# Variants of a minibinder against an Anaerococcus DUF2922 protein

The starting design was a 94-residue minibinder modelled against a DUF2922 domain-containing protein from Anaerococcus. All structures and binding effects described here were computed, and none was measured experimentally.

Target sequence: MTKRLKLQFADDKGTKRMISIDNPKEGIDDAGVNQAMDEIIASEALATKDGKVSKKVKAYLENVETQEFNIR

Starting design: SEKEKKELASEIAKRFLSLAKKIVEIEDEDEEEDLNPLDMAMKFAREQVKAGRKNAEKDAYNLLMKLFGGDIDMLKRILKFLKALEKLAEPDNQ

The two are predicted to dock like this:
């Protein structure tokens, strides 16, 4: 089981960028995620083709499990 | 100052490599060429870690200086960005 933290941002036009973090810190809560996302926006380093990201769209923790089907 | 730019680029290179094992990718769903210098630097750092190259930090520093060396404000922005990511990623001690 692999955990990934996904952070989605958008610029003023609605164009989105996502950051995926493998093995995020244990015990991350809403406040910590919001603060980090706010800091990422404030850095002005993350951009889309249309400009700097300015909005938080969503953040979620993804648990990845693989189920292989039998194929012939 | 030139000294400050070099110190920033060196610090950024170390942080990129430390984060490369923890960040899978900055996702881009647009097939058009839209790699900006930050994306290029992140991709480079991940490739160096994946390849296990011994001089990865020096190569990352050189790339950062080529891409951003004339723009100390951008180097400062990148450093803030990396520090924010580190708050979410598992610590690199042991």

The binder's first strand paired with a target strand, Glu25 and Glu27 forming backbone hydrogen bonds to target Ser20 and Met18. Its fourth helix set Phe81, Ala84, Leu85 and Leu88 against a largely nonpolar surface that included target Ile19, Ile21 and Ile40. Around this patch, binder Glu27, Asp39, Arg77 and Lys87 formed salt bridges with target Lys6, Arg17, Glu44 and Glu39, respectively. Each trial mutated the best binder so far, called the reference, and was compared with it.

Trial 1. Mutating loop residue Glu90 to Pro moved predicted binding essentially nowhere. Proline, which has no amide hydrogen, lost the backbone hydrogen bond to target Asn23 and replaced binder Pro91 against target Lys25. The starting design remained the reference.

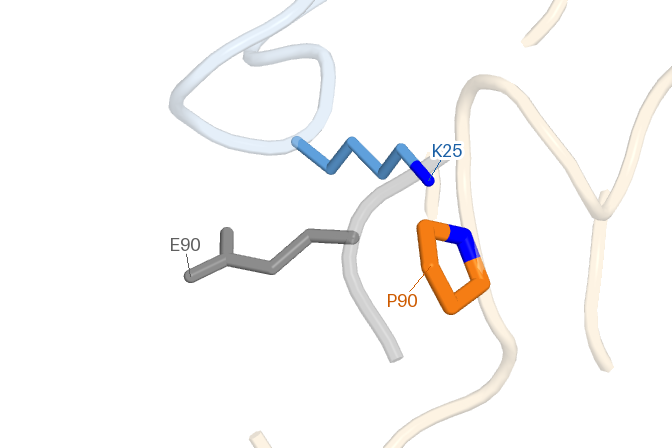
Glu90 to Pro near target Lys25, with the old binder laid onto the new pose, the old side chain gray, the new one orange and the target residue blue. Throughout, dashed lines are the polar contacts of just the one model drawn; the text goes by what most predictions agree on, which may be fewer bonds.

Trial 2. The variant with Ile26 to Met and Pro91 to Val was expected to bind on par with the reference. Methionine, like isoleucine, only grazed the target from the first strand, and valine gave up the loop's contact with target Lys25. Binder Glu27 lost its salt bridge, while Leu88 reached target Val33. Neither mutation was kept.

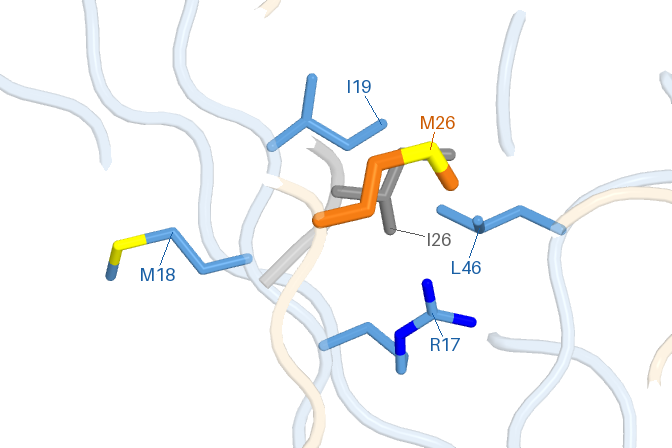
Ile26 to Met beside target Arg17, Met18, Ile19 and Leu46.

Trial 3. The sequence containing Glu27 to Val bound with about the same modelled tightness and was set aside. Valine lost the salt bridge to target Lys6 and the packing against target Met18 but preserved the backbone hydrogen bond, suggesting that strand pairing mattered more here than charge.

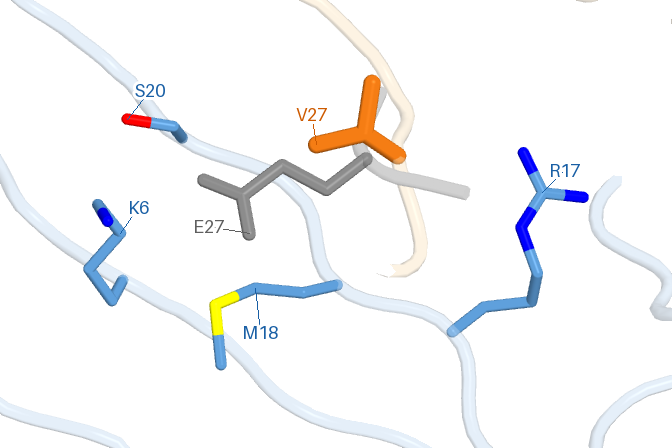
Glu27 to Val with target Lys6, Arg17, Met18 and Ser20.

Trial 4. Together, Ile26 to Leu and Glu90 to Pro left predicted binding basically where it was. Leucine settled against target Ile19, while proline exchanged the hydrogen bond to target Asn23 for contact with neighbouring Pro24. Binder Pro91 came away from target Lys25. The reference stood.

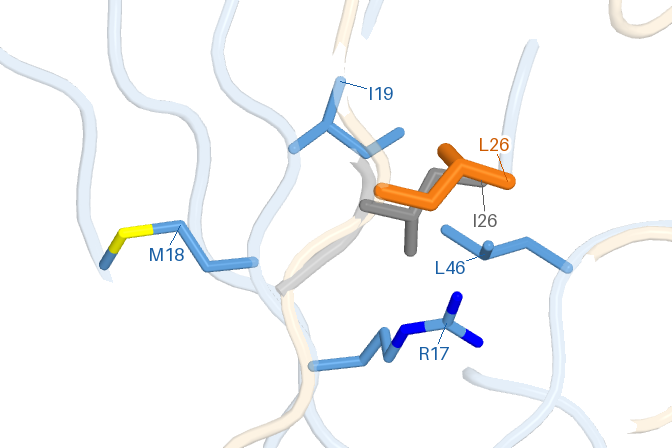
Ile26 to Leu beside target Arg17, Met18, Ile19 and Leu46.

Trial 5. The Ile23 to Gly variant was predicted to bind more strongly and became the reference. Both residues merely brushed target Ser20 and Asp22, but binder Leu85, Leu88 and Glu90 gained packing against target Ile40, Val33 and Asn23, respectively. A smaller, more flexible residue in the loop before the strand may have let the binder seat more closely.

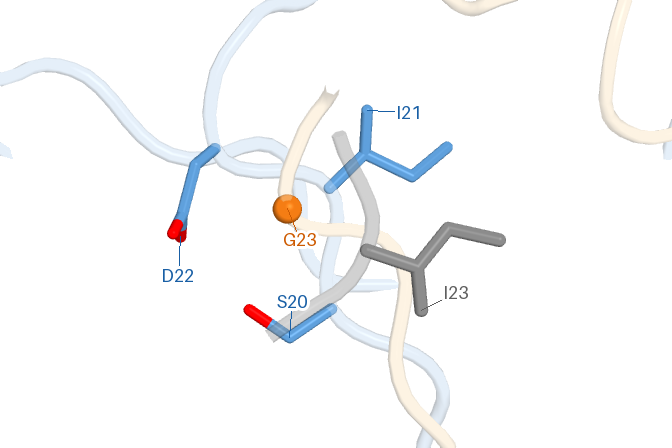
Ile23 to Gly near target Ser20, Ile21 and Asp22.

Trial 6. The sequence containing Asn36 to Asp and Phe81 to Asp bound more loosely in the model and was dropped. In the loop, Asp36 gained a salt bridge to target Arg17. On the helix, Asp81 still met target Ile40 and hydrogen-bonded to Ser43, but lost the ring's contacts with target Ile19, Ala45 and Leu46. A charge in this nonpolar patch was the likelier cause, although neither mutation was tested alone.

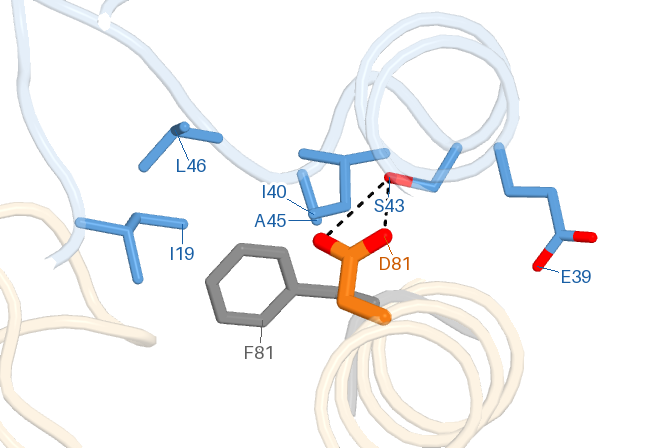
Phe81 to Asp among target Ile19, Ile40, Ser43, Ala45 and Leu46.

Trial 7. Glu90 to Pro, now in the Gly23 background, pushed computed binding neither up nor down and was not retained. The hydrogen bond and packing with target Asn23 gave way to glancing contacts along that loop, and binder Leu88 shifted from target Val33 to Ile28.

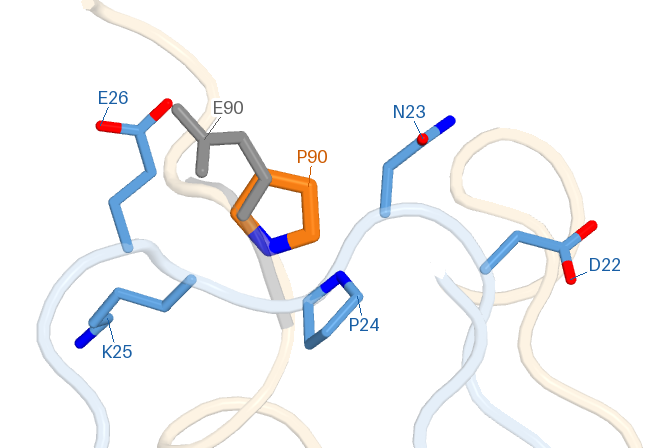
Glu90 to Pro alongside target residues Asp22 through Glu26.

Trial 8. The variant with Asp39 to Tyr and Lys87 to Asn was expected to match the reference, which stayed in place. Tyr39, on the second helix, found no steady partner, while Asn87 kept a backbone hydrogen bond to target Lys25. The salt bridges to target Arg17 and Glu39 both disappeared, so neither seemed essential.

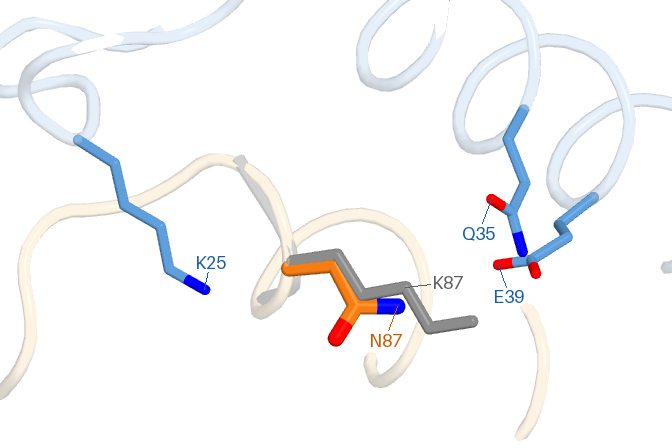
Lys87 to Asn with target Lys25, Gln35 and Glu39.

Trial 9. The sequence containing Ile78 to Met and Ala84 to Arg was predicted to bind far more loosely and was discarded. Position 78 stayed at the fringe, near target Ala45. Arg84 gained a salt bridge to target Glu39 but lost alanine's contact with Ile40, and binder Lys80, Leu85 and Lys87 all lost packing. The long arginine may have wedged the helix away, though its effect was not isolated.

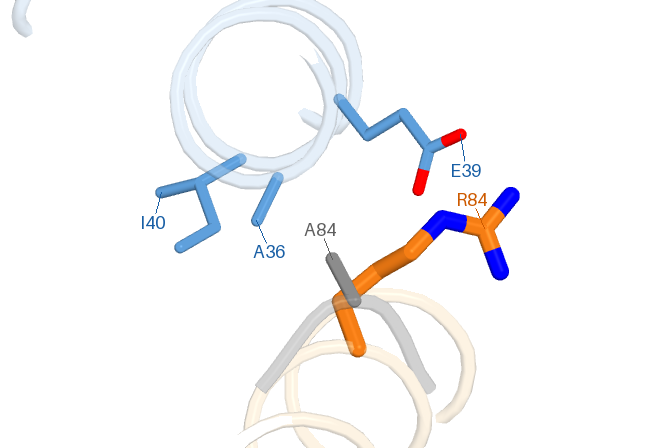
Ala84 to Arg facing target Ala36, Glu39 and Ile40.

Trial 10. Leu38 to Val, on the second helix, basically left modelled binding unmoved and was not kept. The shorter side chain scarcely reached target Ala45, and binder Met74, Arg77 and Phe81 lost packing against target Ala45, Glu44 and Leu46, respectively. The contacts did not explain why these losses were tolerated.

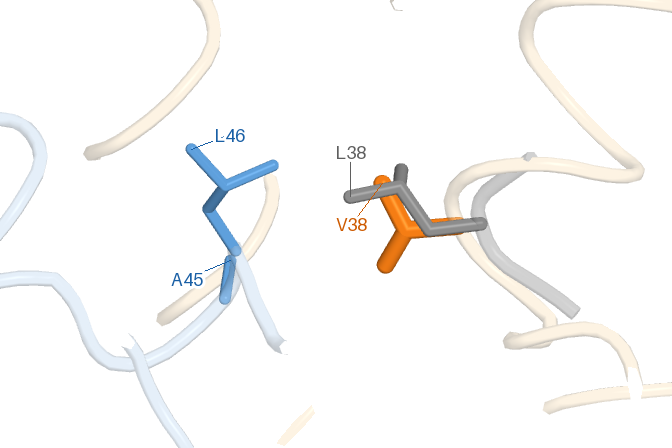
Leu38 to Val next to target Ala45 and Leu46.

Trial 11. The variant with Ile26 to Leu and Lys87 to Ser showed predicted binding level with the reference, which was unchanged. Packing at position 26 moved from target Leu46 to Ile19. Serine preserved the backbone hydrogen bond to target Lys25 but lost the packing and salt bridge with Glu39, again suggesting that this charge pair was dispensable.

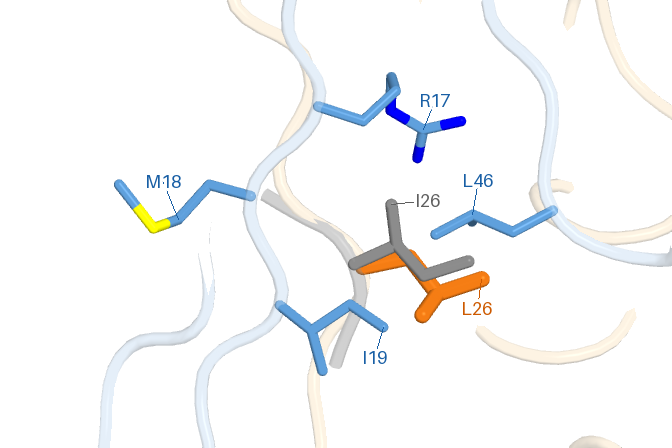
Ile26 to Leu with target Arg17, Met18, Ile19 and Leu46.

Trial 12. The sequence containing Asp28 to Lys and Asn36 to Thr bound more tightly in the model, and both mutations were carried forward. These loop positions had only skimmed the target; now Lys28 lay against target Arg17 and Thr36 against target Thr48. Binder Glu29 and Glu33 also gained salt bridges to target Lys16 and Arg17. The pair may have arranged this acidic loop to suit the basic residues opposite.

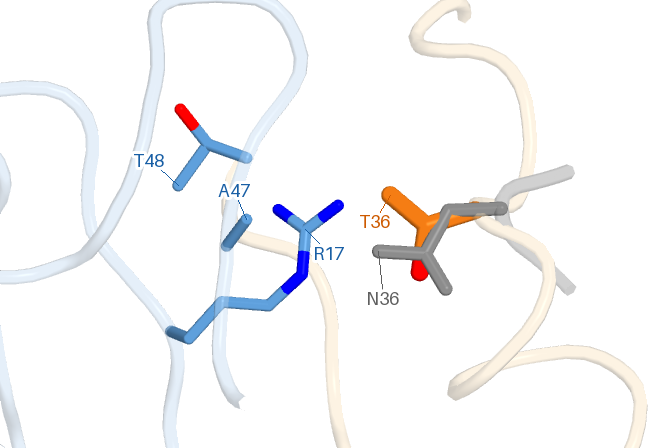
Asn36 to Thr near target Arg17, Ala47 and Thr48.

Trial 13. Glu90 to Pro, applied to this reference, pushed predicted binding upward and was adopted. Proline stayed against target Asn23, although the backbone hydrogen bonds to that residue from binder positions 90 and 22 were lost. The contacts did not account for the gain. Proline may have stiffened the loop, but its earlier neutral results implied that any benefit depended on the surrounding sequence.

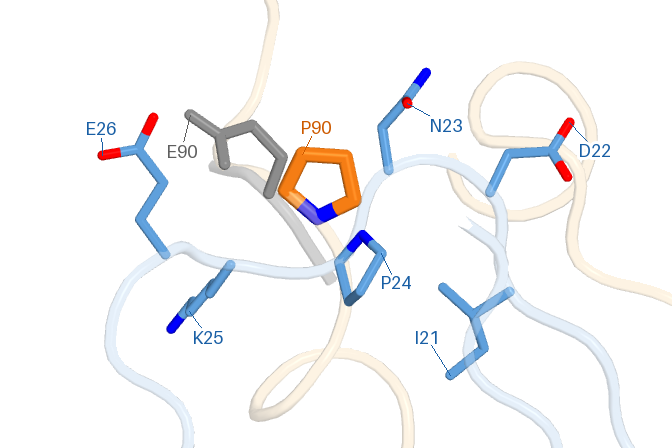
Glu90 to Pro alongside target residues Ile21 through Glu26.

Trial 14. The Ile26 to Leu variant was expected to bind more weakly than the reference and was rejected. Leucine again traded target Leu46 for Ile19. Binder Glu27 gained contacts, but Lys28 left target Arg17 and Glu29 lost its salt bridge to target Lys16. A shift tolerated in earlier paired mutations may have conflicted with the remodelled loop.

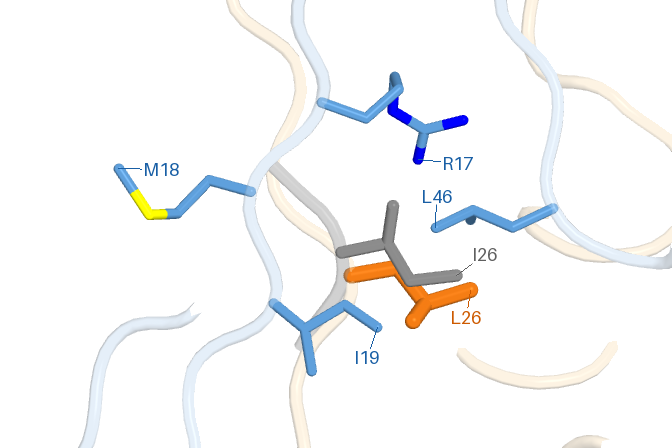
Ile26 to Leu amid target Arg17, Met18, Ile19 and Leu46.

Trial 15. The sequence containing Gly23 to Tyr was computed to bind far more loosely, so glycine stayed. The ring rested on target Asp22, but binder Lys22 lost its backbone hydrogen bond to that residue. Binder Lys28 also lost its packing and Glu29 its salt bridge. As isoleucine had likewise fared worse than glycine, this loop appeared to need minimal bulk or glycine's backbone freedom.

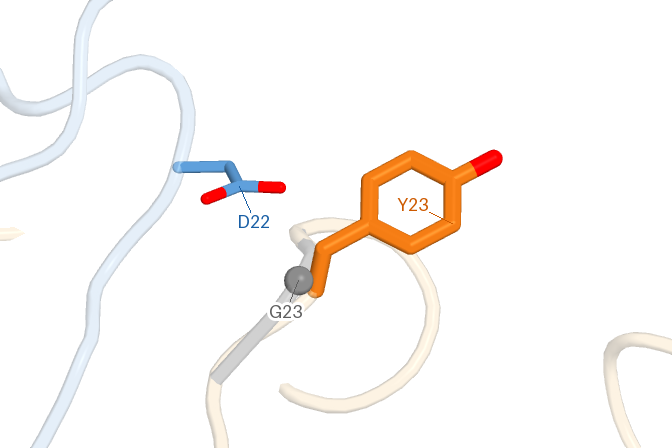
Gly23 to Tyr beside target Asp22.

Trial 16. Glu27 to Ile with Asp34 to Pro moved predicted binding upward, giving a new reference. Isoleucine gave up the salt bridge to target Lys6 but kept the backbone hydrogen bond and packing with Met18, while Pro34 lightly touched target Arg17 and Lys49. Binder Glu29 parted from target Lys16, and Lys87 lost its hydrogen bond. With contacts mostly lost, the gain may have come from isoleucine's preference for strands, a stiffer loop, or both.

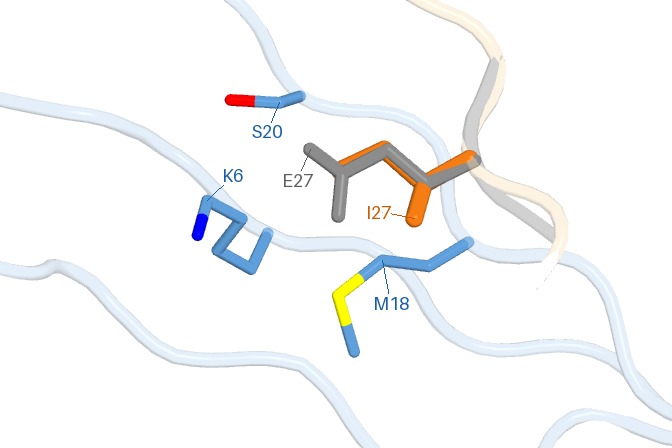
Glu27 to Ile with target Lys6, Met18 and Ser20.

Trial 17. The Leu88 to Val variant was predicted to bind about as well as the reference and was not adopted. Valine kept target Leu5, Ile28 and the backbone hydrogen bond to Lys25, but no longer reached Ile21 or Ala36. Renewed contacts from binder Ala84 to target Ile40, and binder Lys87 to target Lys25, may have compensated.

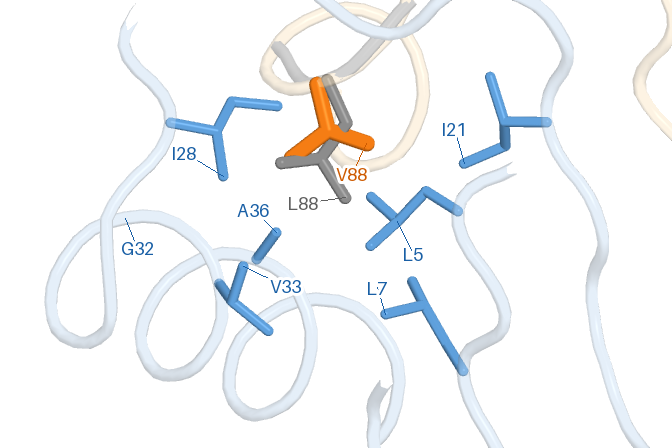
Leu88 to Val among target Leu5, Leu7, Ile21, Ile28, Val33 and Ala36.

Trial 18. The sequence containing Arg77 to Gln bound with essentially unchanged modelled tightness, and arginine was retained. Glutamine still met target Ser43 but lost Glu44, including the salt bridge, and Ala45. Binder Met74 also left target Ala45. These interactions apparently contributed little on balance.

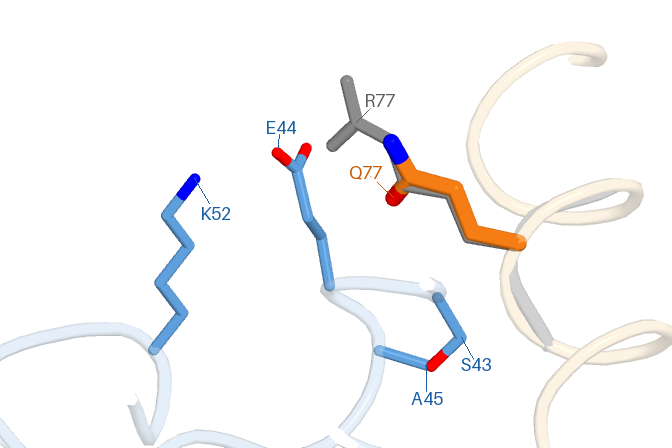
Arg77 to Gln near target Ser43, Glu44, Ala45 and Lys52.

Trial 19. Glu29 to Met with Asp39 to Trp pushed predicted binding sharply downward, and neither was kept. Where glutamate had only grazed target Gln8, methionine lay across target Lys16, Arg17 and Met18. Trp39 made no steady contact, and target Arg17 lost both its salt bridge to position 39 and its packing with binder Lys28. Losing that bridge had been tolerated in trial 8, so tryptophan's bulk or a loop displaced by methionine seemed a likelier cause.

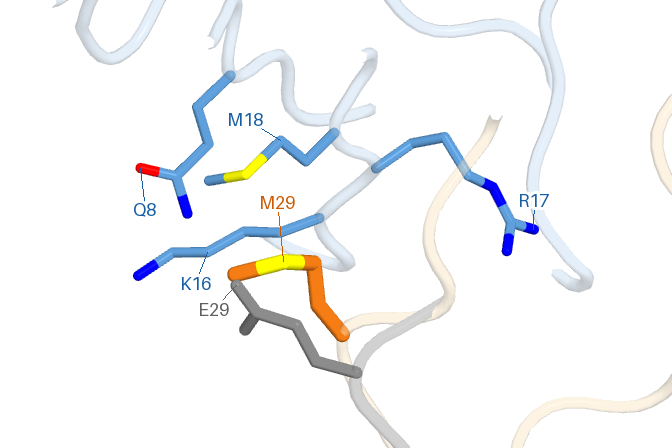
Glu29 to Met with target Gln8, Lys16, Arg17 and Met18.

The best design was the reference set in trial 16, which combined Ile23 to Gly, Glu27 to Ile, Asp28 to Lys, Asp34 to Pro, Asn36 to Thr and Glu90 to Pro. Its predicted binding was far better than that of the starting design, and its interface was modelled with confidence.

Final design: SEKEKKELASEIAKRFLSLAKKGVEIIKEDEEEPLTPLDMAMKFAREQVKAGRKNAEKDAYNLLMKLFGGDIDMLKRILKFLKALEKLAPPDNQ

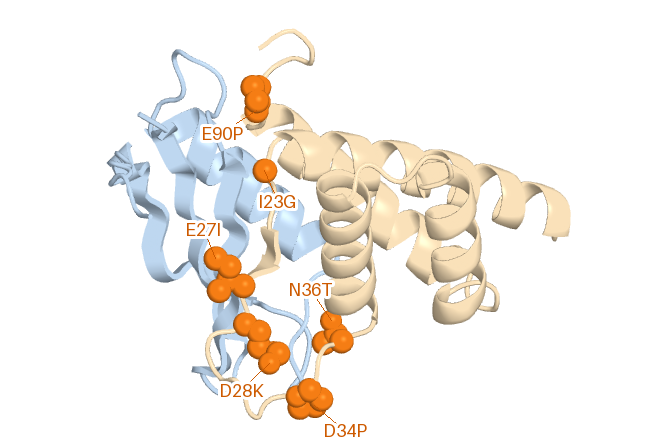
The whole final complex, with the target pale blue, the binder pale orange and the side chains that differ from the start as orange spheres.

Overall, the predictions favored a binder that paired its strand backbone at positions 25 and 27 with target Ser20 and Met18, and covered the adjacent nonpolar surface with a helix. On that helix they supported a large hydrophobic residue at 81, a small one at 84 and aliphatic residues at 85 and 88, although 85 was never varied and valine sufficed at 88. Around the strand they favored glycine at 23 and isoleucine at 26, against target Leu46. Binder Lys28 with Thr36, facing target Arg17 and Thr48, and binder Ile27 with Pro34 were favored as pairs. Proline at 90 helped only once Lys28 and Thr36 were present.

Salt bridges from binder positions 27, 39, 77 and 87 could be lost at little predicted cost. The predictions argued against bulk at 23, against leucine at 26 beside the remodelled loop and, on the evidence of paired mutations, against aspartate at 81, arginine at 84 and methionine at 29 combined with tryptophan at 39.